# Substitutions in a minibinder against a Micromonospora PE domain-containing protein

The target is a PE domain-containing protein from Micromonospora, or possibly a single domain of it.

Target sequence: MDADVMALARQAGQALVAAMASDAWAVVRDGLTRVYARLDESRAKEVAAALEDSRSSVLAGRSSPEFVATRWQGRLEALLEVYPNQAERLRDVVVHATSLAGADFGRQAGGGTSTSGNGQIIASNTGGGIIWS

Starting binder sequence: SFLDEAKKAARQVNKLKTLKDTRKKVKKALKRFDRILKKMPPTDSVKVLSRLVSSFTKLVDSLATIEELRPVIQSIVDFTKDFIVFHSNS

The predicted pose of the binder on its target:
Amino acid sequence: MDADVMALARQAGQALVAAMASDAWAVVRDGLTRVYARLDESRAKEVAAALEDSRSSVLAGRSSPEFVATRWQGRLEALLEVYPNQAERLRDVVVHATSLAGADFGRQAGGGTSTSGNGQIIASNTGGGIIWS
Amino acid sequence: SFLDEAKKAARQVNKLKTLKDTRKKVKKALKRFDRILKKMPPTDSVKVLSRLVSSFTKLVDSLATIEELRPVIQSIVDFTKDFIVFHSNS
């Protein structure tokens, strides 16, 4: 398996977990389900159920985000090992999900706070750097 | 088969009632899977499974509850089933 494909599966697992608490969840869930549906409807139905179970487990604190991301990384590696031509579709899902999450993050960070007592910091900081941890 | 070994381990883990015993059994099962996979022909599926077993082995000590530990082995079962289904459909 190509190292680029393995990196994509890892990115997808992380993006999936990041989306669980955001408005991007439905986009990620439906995008991944559609990738599997092109191959097998029974697998797509099982994947949709597994995605919702994973989300429920993470949001309830029953499963760690890191473990769930690793589980989905593994499932997506299995998919891409047999169907490497699905990598572009998976990448589109990841890019779309990251764009939605980045748009929300960028507005909040770039706003310097649109909601605070406005006359003080309306010229709030632009382009705040993304601090990754 | 590897699938049968993974299913057996999942059943054994699910019977355990304490965190300590469950973690110990999960770690032992992952070690056994690593040994089995190393003796198999190194196909892409075997390489992916080996990488996943290694990743889960690193994560097991960070899992705090039995409810987090039980899915570790079941995940290996599920991945193995995926490979079987995808190869029969491809």
């Amino acid at each position: 398996m190509d190292a680029d494909v393995m990196a994509l599966a890892r990115q997808a697992g992380q993006a999936l977990v990041a989306a669980m608490a955001s408005d991007a969840w439905a986009v990620v869930r439906d995008g991944l389900t559609r990738v599997y549906a092109r191959l097998d409807e029974s697998r797509a139905k099982e994947v949709a159920a597994a995605l919702e179970d994973s989300r429920s487990s993470v949001l309830a604190g029953r499963s760690s985000p890191e473990f769930v991301a690793t589980r989905w990384q593994g499932r997506l590696e299995a998919l891409l090992e047999v169907y490497p031509n699905q990598a572009e579709r998976l990448r589109d899902v990841v890019v779309h999900a990251t764009s939605l999450a980045g748009a929300d993050f960028g507005r909040q960070a770039g706003g310097g706070t649109s909601t605070s007592g406005n006359g003080q910091i309306i010229a709030s900081n632009t382009g705040g750097g993304i601090i990754w941890s | 088969s590897f699938l049968d070994e993974a299913k057996k381990a999942a059943r054994q883990v699910n019977k355990l009632k304490t965190l300590k015993d469950t973690r110990k059994k999960v770690k032992k099962a992952l070690k056994r899977f690593d040994r089995i996979l190393k003796k198999m022909p190194p196909t892409d599926s075997v390489k992916v499974l080996s990488r996943l077993v290694s990743s889960f082995t690193k994560l097991v000590d960070s899992l705090a509850t039995i409810e987090e530990l039980r899915p570790v082995i079941q995940s290996i079962v599920d991945f193995t089933k995926d490979f079987i289904v995808f190869h029969s459909n491809s």

All structures and effects on binding are a computational model's estimates, and none has been measured.

## 1. Aspartate 44 to glycine

Once aspartate 44 in the binder's third helix is changed to glycine, affinity is predicted to be higher than for the starting design. Asp44 rests against target Glu81, bringing negative charges together, whereas Gly44 only grazes that residue. The gain may come from removing the repulsion, from removing a side chain where space is limited, or from both. This variant becomes the reference, the best design so far, on which the next variant is built and against which it is judged.

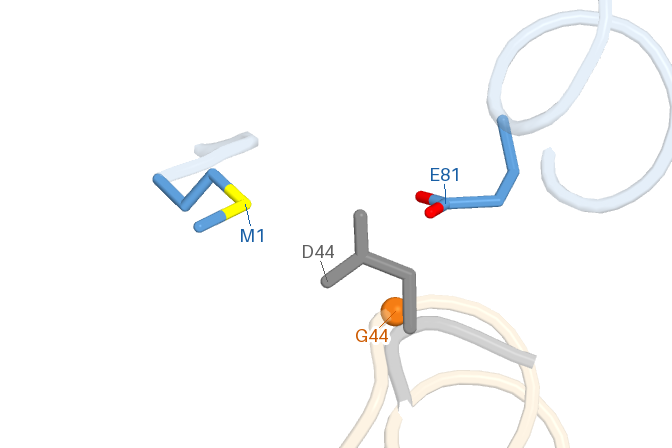
Binder aspartate 44 to glycine, with the old side chain in gray, the new residue in orange, and target Met1 and Glu81 in blue. Each close-up shows one of several predicted models, with close polar atoms joined by dashes; the discussion ignores those that don't recur across predictions.

## 2. Phenylalanine 86 to isoleucine

Binding is modelled for phenylalanine 86 to isoleucine, in the binder's fourth helix, and the substitution hurts it. Phe86 lies against a hydrophobic patch formed by target Leu79, Val82 and Tyr83. With Ile86, the binder cannot be placed reliably on the target, so no new contacts can be assigned. A shorter, branched side chain probably cannot cover the patch as the aromatic ring does. The reference keeps Phe86.

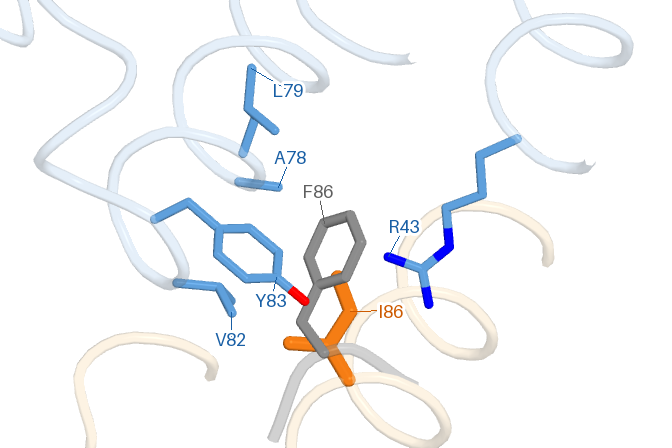
Binder phenylalanine 86 to isoleucine, shown with target Arg43, Ala78, Leu79, Val82 and Tyr83.

## 3. Phenylalanine 83 to asparagine

For phenylalanine 83 to asparagine, in the binder's fourth helix, the model expects binding to rise sharply. Phe83 contacts target Ala78, Glu81 and Val82, while Asn83 merely brushes Ala78. Other contacts rearrange: binder Leu52 moves from target Gly74 to Thr70, and binder Phe79 leaves target Arg71 and Arg75 for Ala78. Since the design improves while position 83 loses contact, the ring may be too bulky to let the helices settle against the target. Asn83 joins Gly44 in the new reference.

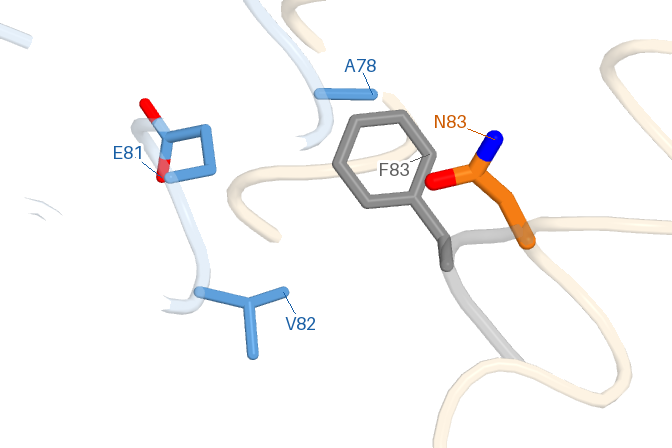
Binder phenylalanine 83 to asparagine, shown with target Ala78, Glu81 and Val82.

## 4. Glutamate 67 to phenylalanine

With glutamate 67 changed to phenylalanine, early in the binder's fourth helix, predicted affinity is much lower. Glu67 lies against Arg62 in a target loop, whereas the phenylalanine finds no lasting partner. An acidic side chain plausibly suits this positively charged neighbor better than a hydrophobic ring does. Gains elsewhere, including a hydrogen bond from binder Ser75 to target Arg71 and a salt bridge from binder Asp82 to target Arg75, do not compensate. The reference is unchanged.

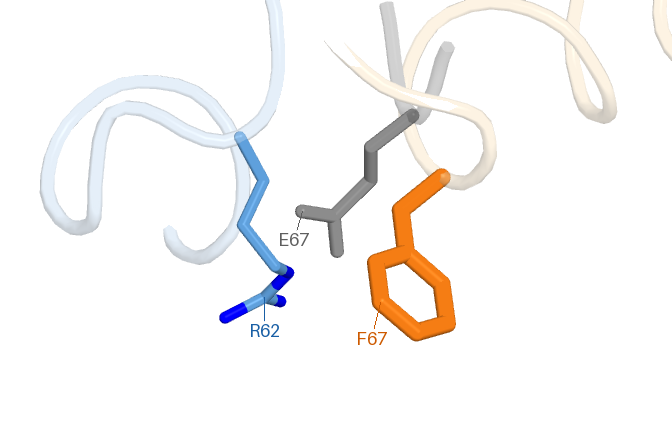
Binder glutamate 67 to phenylalanine, shown with target Arg62.

## 5. Proline 71 to leucine

Proline 71 to leucine, in the binder's fourth helix, is evaluated and greatly weakens modelled binding. Leucine touches target Phe67, as proline does. Binder Leu63 and Glu68 also come against that ring, and Glu68 gains a hydrogen bond to the backbone of target Ser64, while binder Leu52 loses target Thr70. These contacts do not readily explain the decline, although the larger side chain may alter how the helix sits. The substitution is not retained.

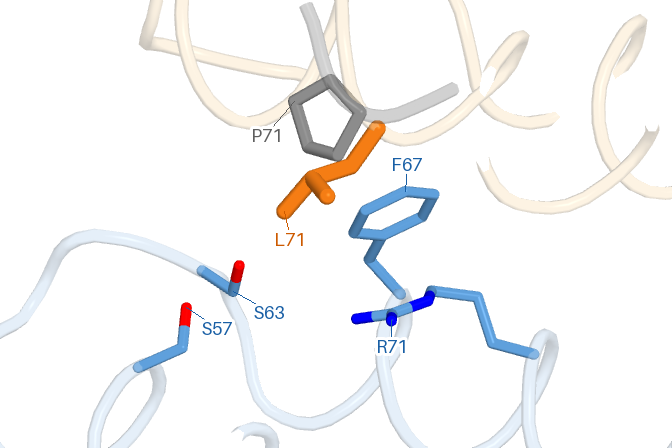
Binder proline 71 to leucine, shown with target Ser57, Ser63, Phe67 and Arg71.

## 6. Glutamate 67 to tryptophan

For binder glutamate 67 to tryptophan, the model expects binding to fall steeply. The contact that glutamate makes with target Arg62 dwindles to a glancing one. Aromatic rings can stack against arginine, but neither tryptophan nor phenylalanine appears to do so here, which suggests that a flexible, acidic side chain is the better match. Glu67 stays in the reference.

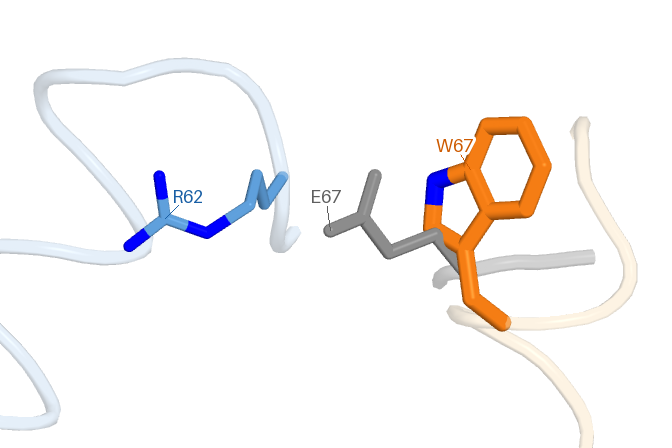
Binder glutamate 67 to tryptophan, shown with target Arg62.

## 7. Aspartate 82 to tryptophan

Once aspartate 82 in the binder's fourth helix becomes tryptophan, affinity is expected to be lower. In the reference, Asp82 makes only marginal contact with target Arg43. Trp82 reaches target Tyr36, Arg43 and Val47, and binder Phe79, Val85 and Phe86 gain contacts with target Arg75, Arg43 and Leu79, respectively. The added packing may fail to repay the loss of a negative charge near the target's arginines. The reference keeps Asp82.

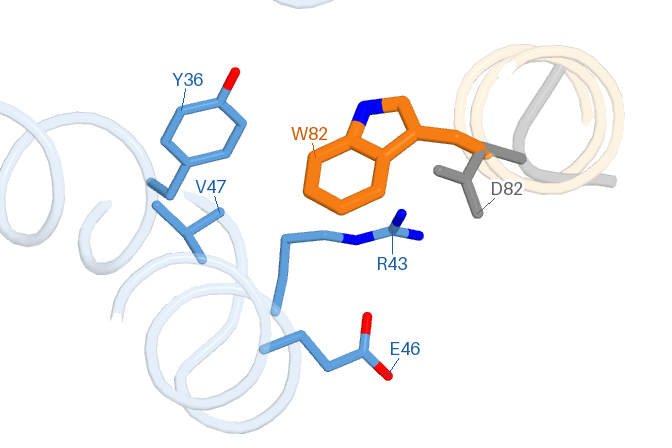
Binder aspartate 82 to tryptophan, shown with target Tyr36, Arg43, Glu46 and Val47.

## 8. Leucine 63 to phenylalanine

Binding is computed for leucine 63 to phenylalanine, in the loop between the binder's third and fourth helices, and it suffers badly. Leu63 skims target Ser64 and Phe67, whereas the new ring rests on Phe67. Binder Glu68 loses target Ser63, although binder Val48, Asp82 and Phe86 gain contacts farther away. One possibility is that the rigid ring disturbs the fit against the neighboring target loop. The variant is set aside.

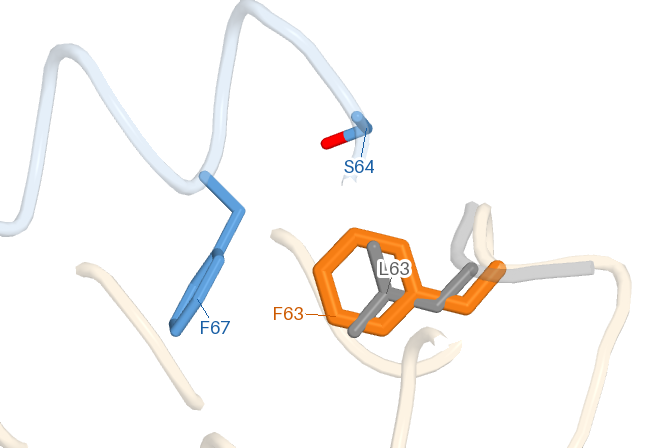
Binder leucine 63 to phenylalanine, shown with target Ser64 and Phe67.

## 9. Valine 48 to lysine

For valine 48 to lysine, in the binder's third helix, the model expects a large drop in binding. Val48 sits against Glu77 and Ala78 on a target helix, and the lysine variant has no dependable bound arrangement. Although lysine could in principle pair with target Glu77, the site seems to suit a compact, nonpolar side chain better than a long, charged one. Val48 is retained.

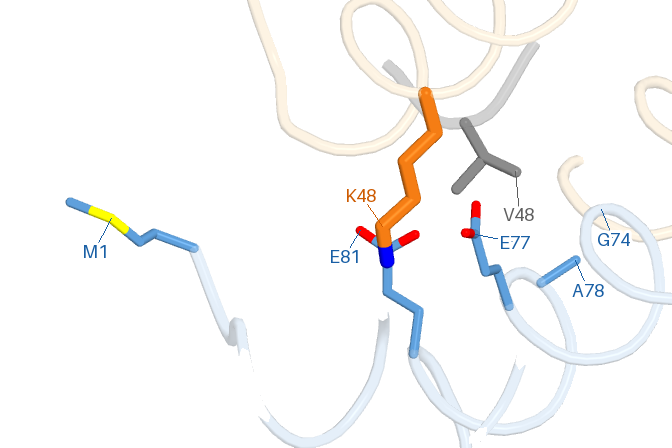
Binder valine 48 to lysine, shown with target Met1, Gly74, Glu77, Ala78 and Glu81.

## 10. Glycine 44 to alanine and glutamate 67 to glutamine

Once glycine 44 to alanine and glutamate 67 to glutamine are both in the binder, predicted affinity is far lower. In the reference, Gly44 lightly touches target Glu81, and Glu67 lies against target Arg62. The variant's placement is too uncertain to show what replaces these contacts. Alanine adds a methyl group and glutamine removes a charge, so either could be responsible, and their effects cannot be separated. Neither is carried forward.

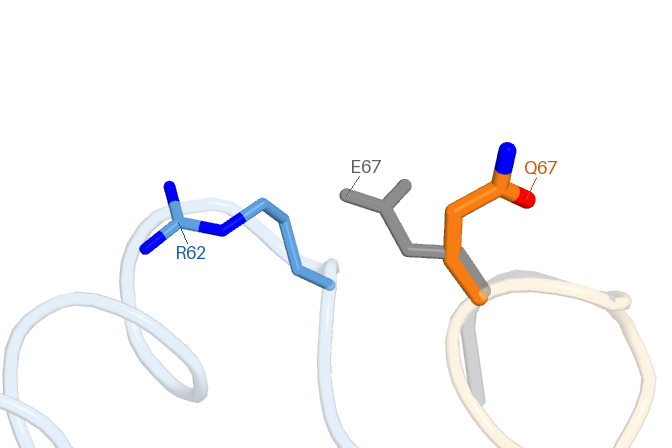
Binder glutamate 67 to glutamine, shown with target Arg62, with the variant superimposed on the reference pose.

## 11. Glycine 44 to lysine

Evaluation of binder glycine 44 to lysine shows that it severely hurts predicted binding. Lys44 presses against target Glu81, which glycine hardly reaches, but no salt bridge appears. Binder Val48 loses target Glu77, while binder Phe79 gains target Arg75 and binder Phe86 gains target Leu79 and Val82. Glycine outperforms both an acidic and a basic residue here, suggesting that small size matters more than charge. Gly44 remains in the reference.

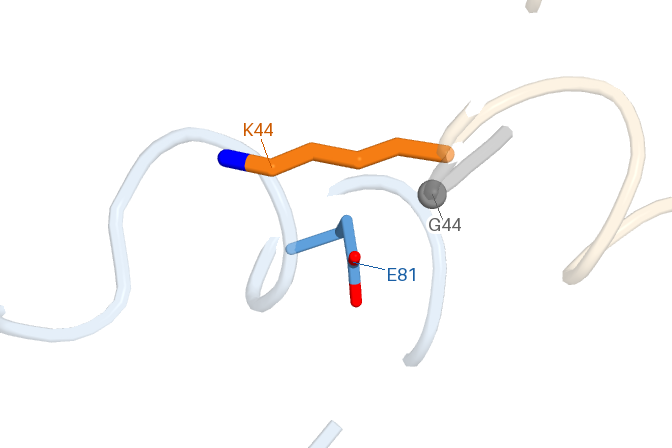
Binder glycine 44 to lysine, shown with target Glu81.

## 12. Serine 55 to histidine and proline 71 to isoleucine

For serine 55 to histidine in the binder's third helix, combined with proline 71 to isoleucine in its fourth, the model expects binding to fall markedly. His55 lies on target Thr70, which serine only grazes, and Ile71 keeps proline's contact with target Phe67 while adding target Arg71. Binder Leu63 gains contact with target Phe67, and binder Glu68 and Ser75 gain hydrogen bonds to the target.

These additions do not account for the loss. The result resembles that of leucine at binder position 71 and is consistent with a penalty for bulk there, but His55 may also contribute. The reference is unchanged.

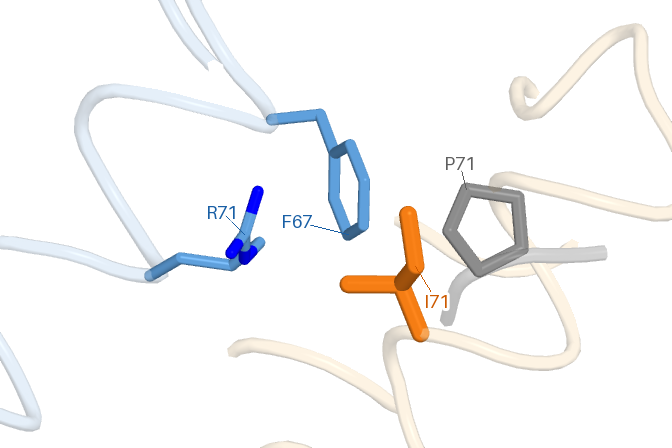
Binder proline 71 to isoleucine, shown with target Phe67 and Arg71.

## 13. Leucine 63 to methionine

With binder leucine 63 changed to methionine, affinity is predicted to be lower. Met63 makes fuller contact with target Phe67 than leucine does, and binder Val48 gains target Gly74, but binder Glu68 again loses target Ser63. Both replacements at this position may therefore unsettle the fit at the target loop, with flexible methionine costing less than phenylalanine. Leu63 is kept.

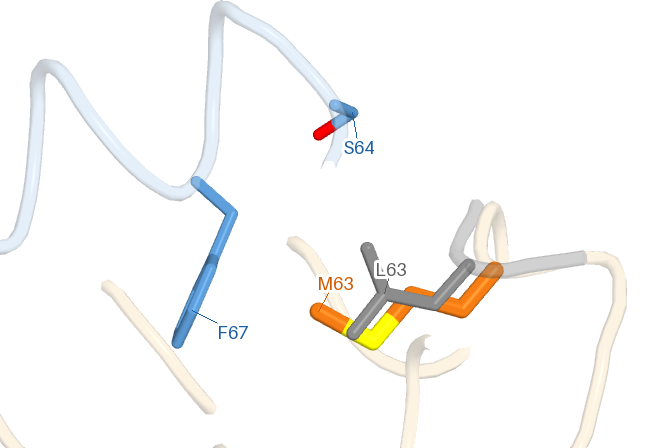
Binder leucine 63 to methionine, shown with target Ser64 and Phe67.

## 14. Proline 71 to glycine and asparagine 83 to leucine

Binding is modelled for proline 71 to glycine together with asparagine 83 to leucine, both in the binder's fourth helix, and the pair helps it. Gly71 gives up proline's contact with target Phe67 and forms a backbone hydrogen bond to target Arg71. Leu83 settles on target Ala78, which asparagine scarcely touches. In the binder's loop, Leu63 meets target Phe67, and Thr65 contacts target Arg62 and hydrogen bonds to its backbone. Binder Leu52, Ser75 and Phe79 lose packing against target Thr70, Arg71 and Ala78, respectively.

Glycine may allow the backbone to approach more closely, and leucine may offer nonpolar contact without the breadth of phenylalanine, but neither can be credited alone. Both enter the reference alongside Gly44.

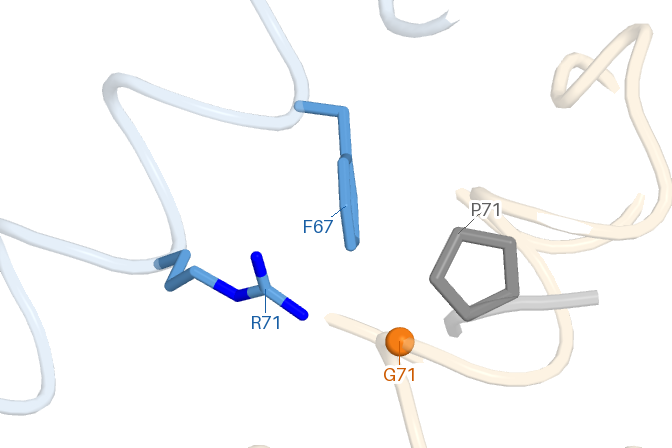
Binder proline 71 to glycine, shown with target Phe67 and Arg71.

## 15. Serine 75 to aspartate and aspartate 82 to serine

For serine 75 to aspartate with aspartate 82 to serine, both in the binder's fourth helix, the model expects much weaker binding. Asp75 replaces serine's hydrogen bond to target Arg71 with packing and a salt bridge. Ser82 forfeits the salt bridges that Asp82 makes to target Arg43 and Arg75 in the current reference, and only brushes Arg43. Binder Glu67 and Gly71 also lose their hydrogen bonds to target Ser57 and Arg71, respectively, and binder Thr65 loses its packing against target Arg62.

Net charge is unchanged, so the placement of the acidic group appears to matter, although either substitution could drive the loss. Neither is retained.

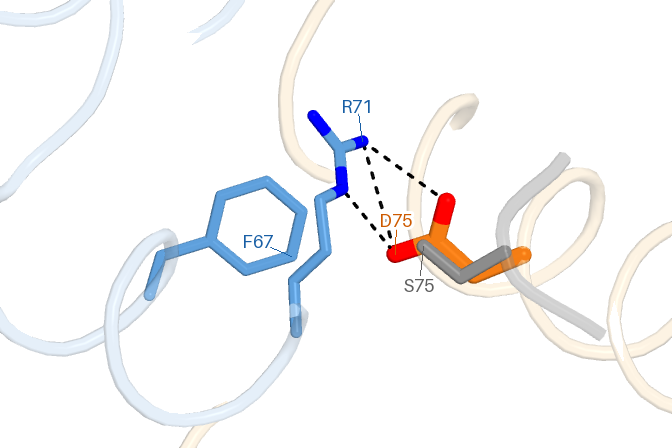
Binder serine 75 to aspartate, shown with target Phe67 and Arg71.

## 16. Serine 62 to lysine

Once serine 62 in the binder's third helix is changed to lysine, affinity is expected to be about the same. Ser62 has no persistent contact with the target, whereas Lys62 forms a salt bridge with target Glu66. The attraction may be offset by the cost of displacing water and restraining a flexible side chain. The reference keeps Ser62.

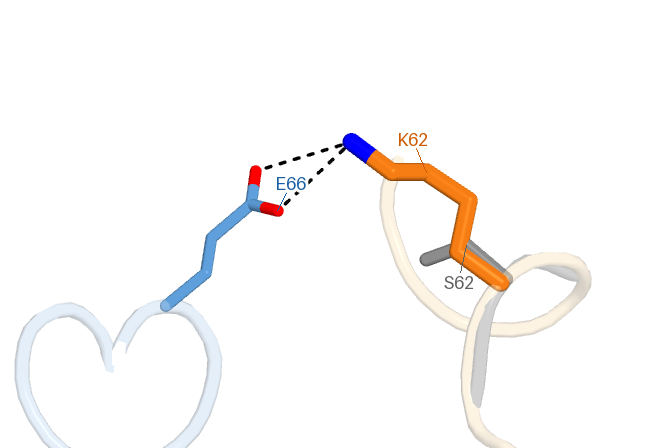
Binder serine 62 to lysine, shown with target Glu66.

## Final design and predicted preferences of the target

The best design overall is variant 14, which differs from the start by aspartate 44 to glycine, proline 71 to glycine and phenylalanine 83 to leucine. It is predicted to bind far better than the starting design, and its interface is modelled with confidence.

Final binder sequence: SFLDEAKKAARQVNKLKTLKDTRKKVKKALKRFDRILKKMPPTGSVKVLSRLVSSFTKLVDSLATIEELRGVIQSIVDFTKDLIVFHSNS

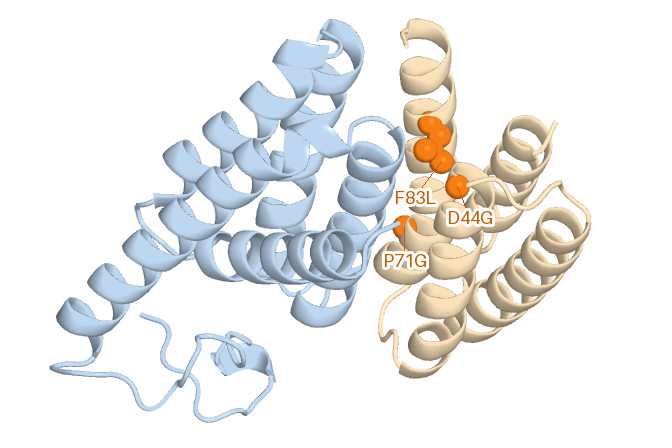
The whole final complex, with the target in pale blue, the binder in pale orange and the side chains that differ from the start as orange spheres.

The predictions favor a nonpolar face spread over the binder's third and fourth helices. Aromatic Phe86 covers the target patch around Tyr36, Leu79, Val82 and Tyr83, and compact Val48 fits against target Glu77, Ala78 and Glu81. Binder Phe56, Leu59, Val72 and Phe79 line the target helix from Glu66 to Arg75, although no variant tests them.

Around this face, the predictions favor acidic residues opposite the target's arginines: binder Glu67 at target Arg62, and binder Asp82 at target Arg43 and Arg75. Binder Ser75 and the backbone of Gly71 hydrogen bond to target Arg71, and binder Arg51, also untested, pairs with target Glu77.

Elsewhere on the binder, the predictions favor limited bulk: glycine at 44, leucine at 63, and a side chain smaller than phenylalanine at 83, with Leu83 plus Gly71 the best combination examined. They disfavor aromatic rings at 63, 67, 82 and 83, lysine at 44 or 48, isoleucine at 86 and large aliphatic side chains at 71. Against this target, extra packing or a new salt bridge does not by itself improve predicted binding.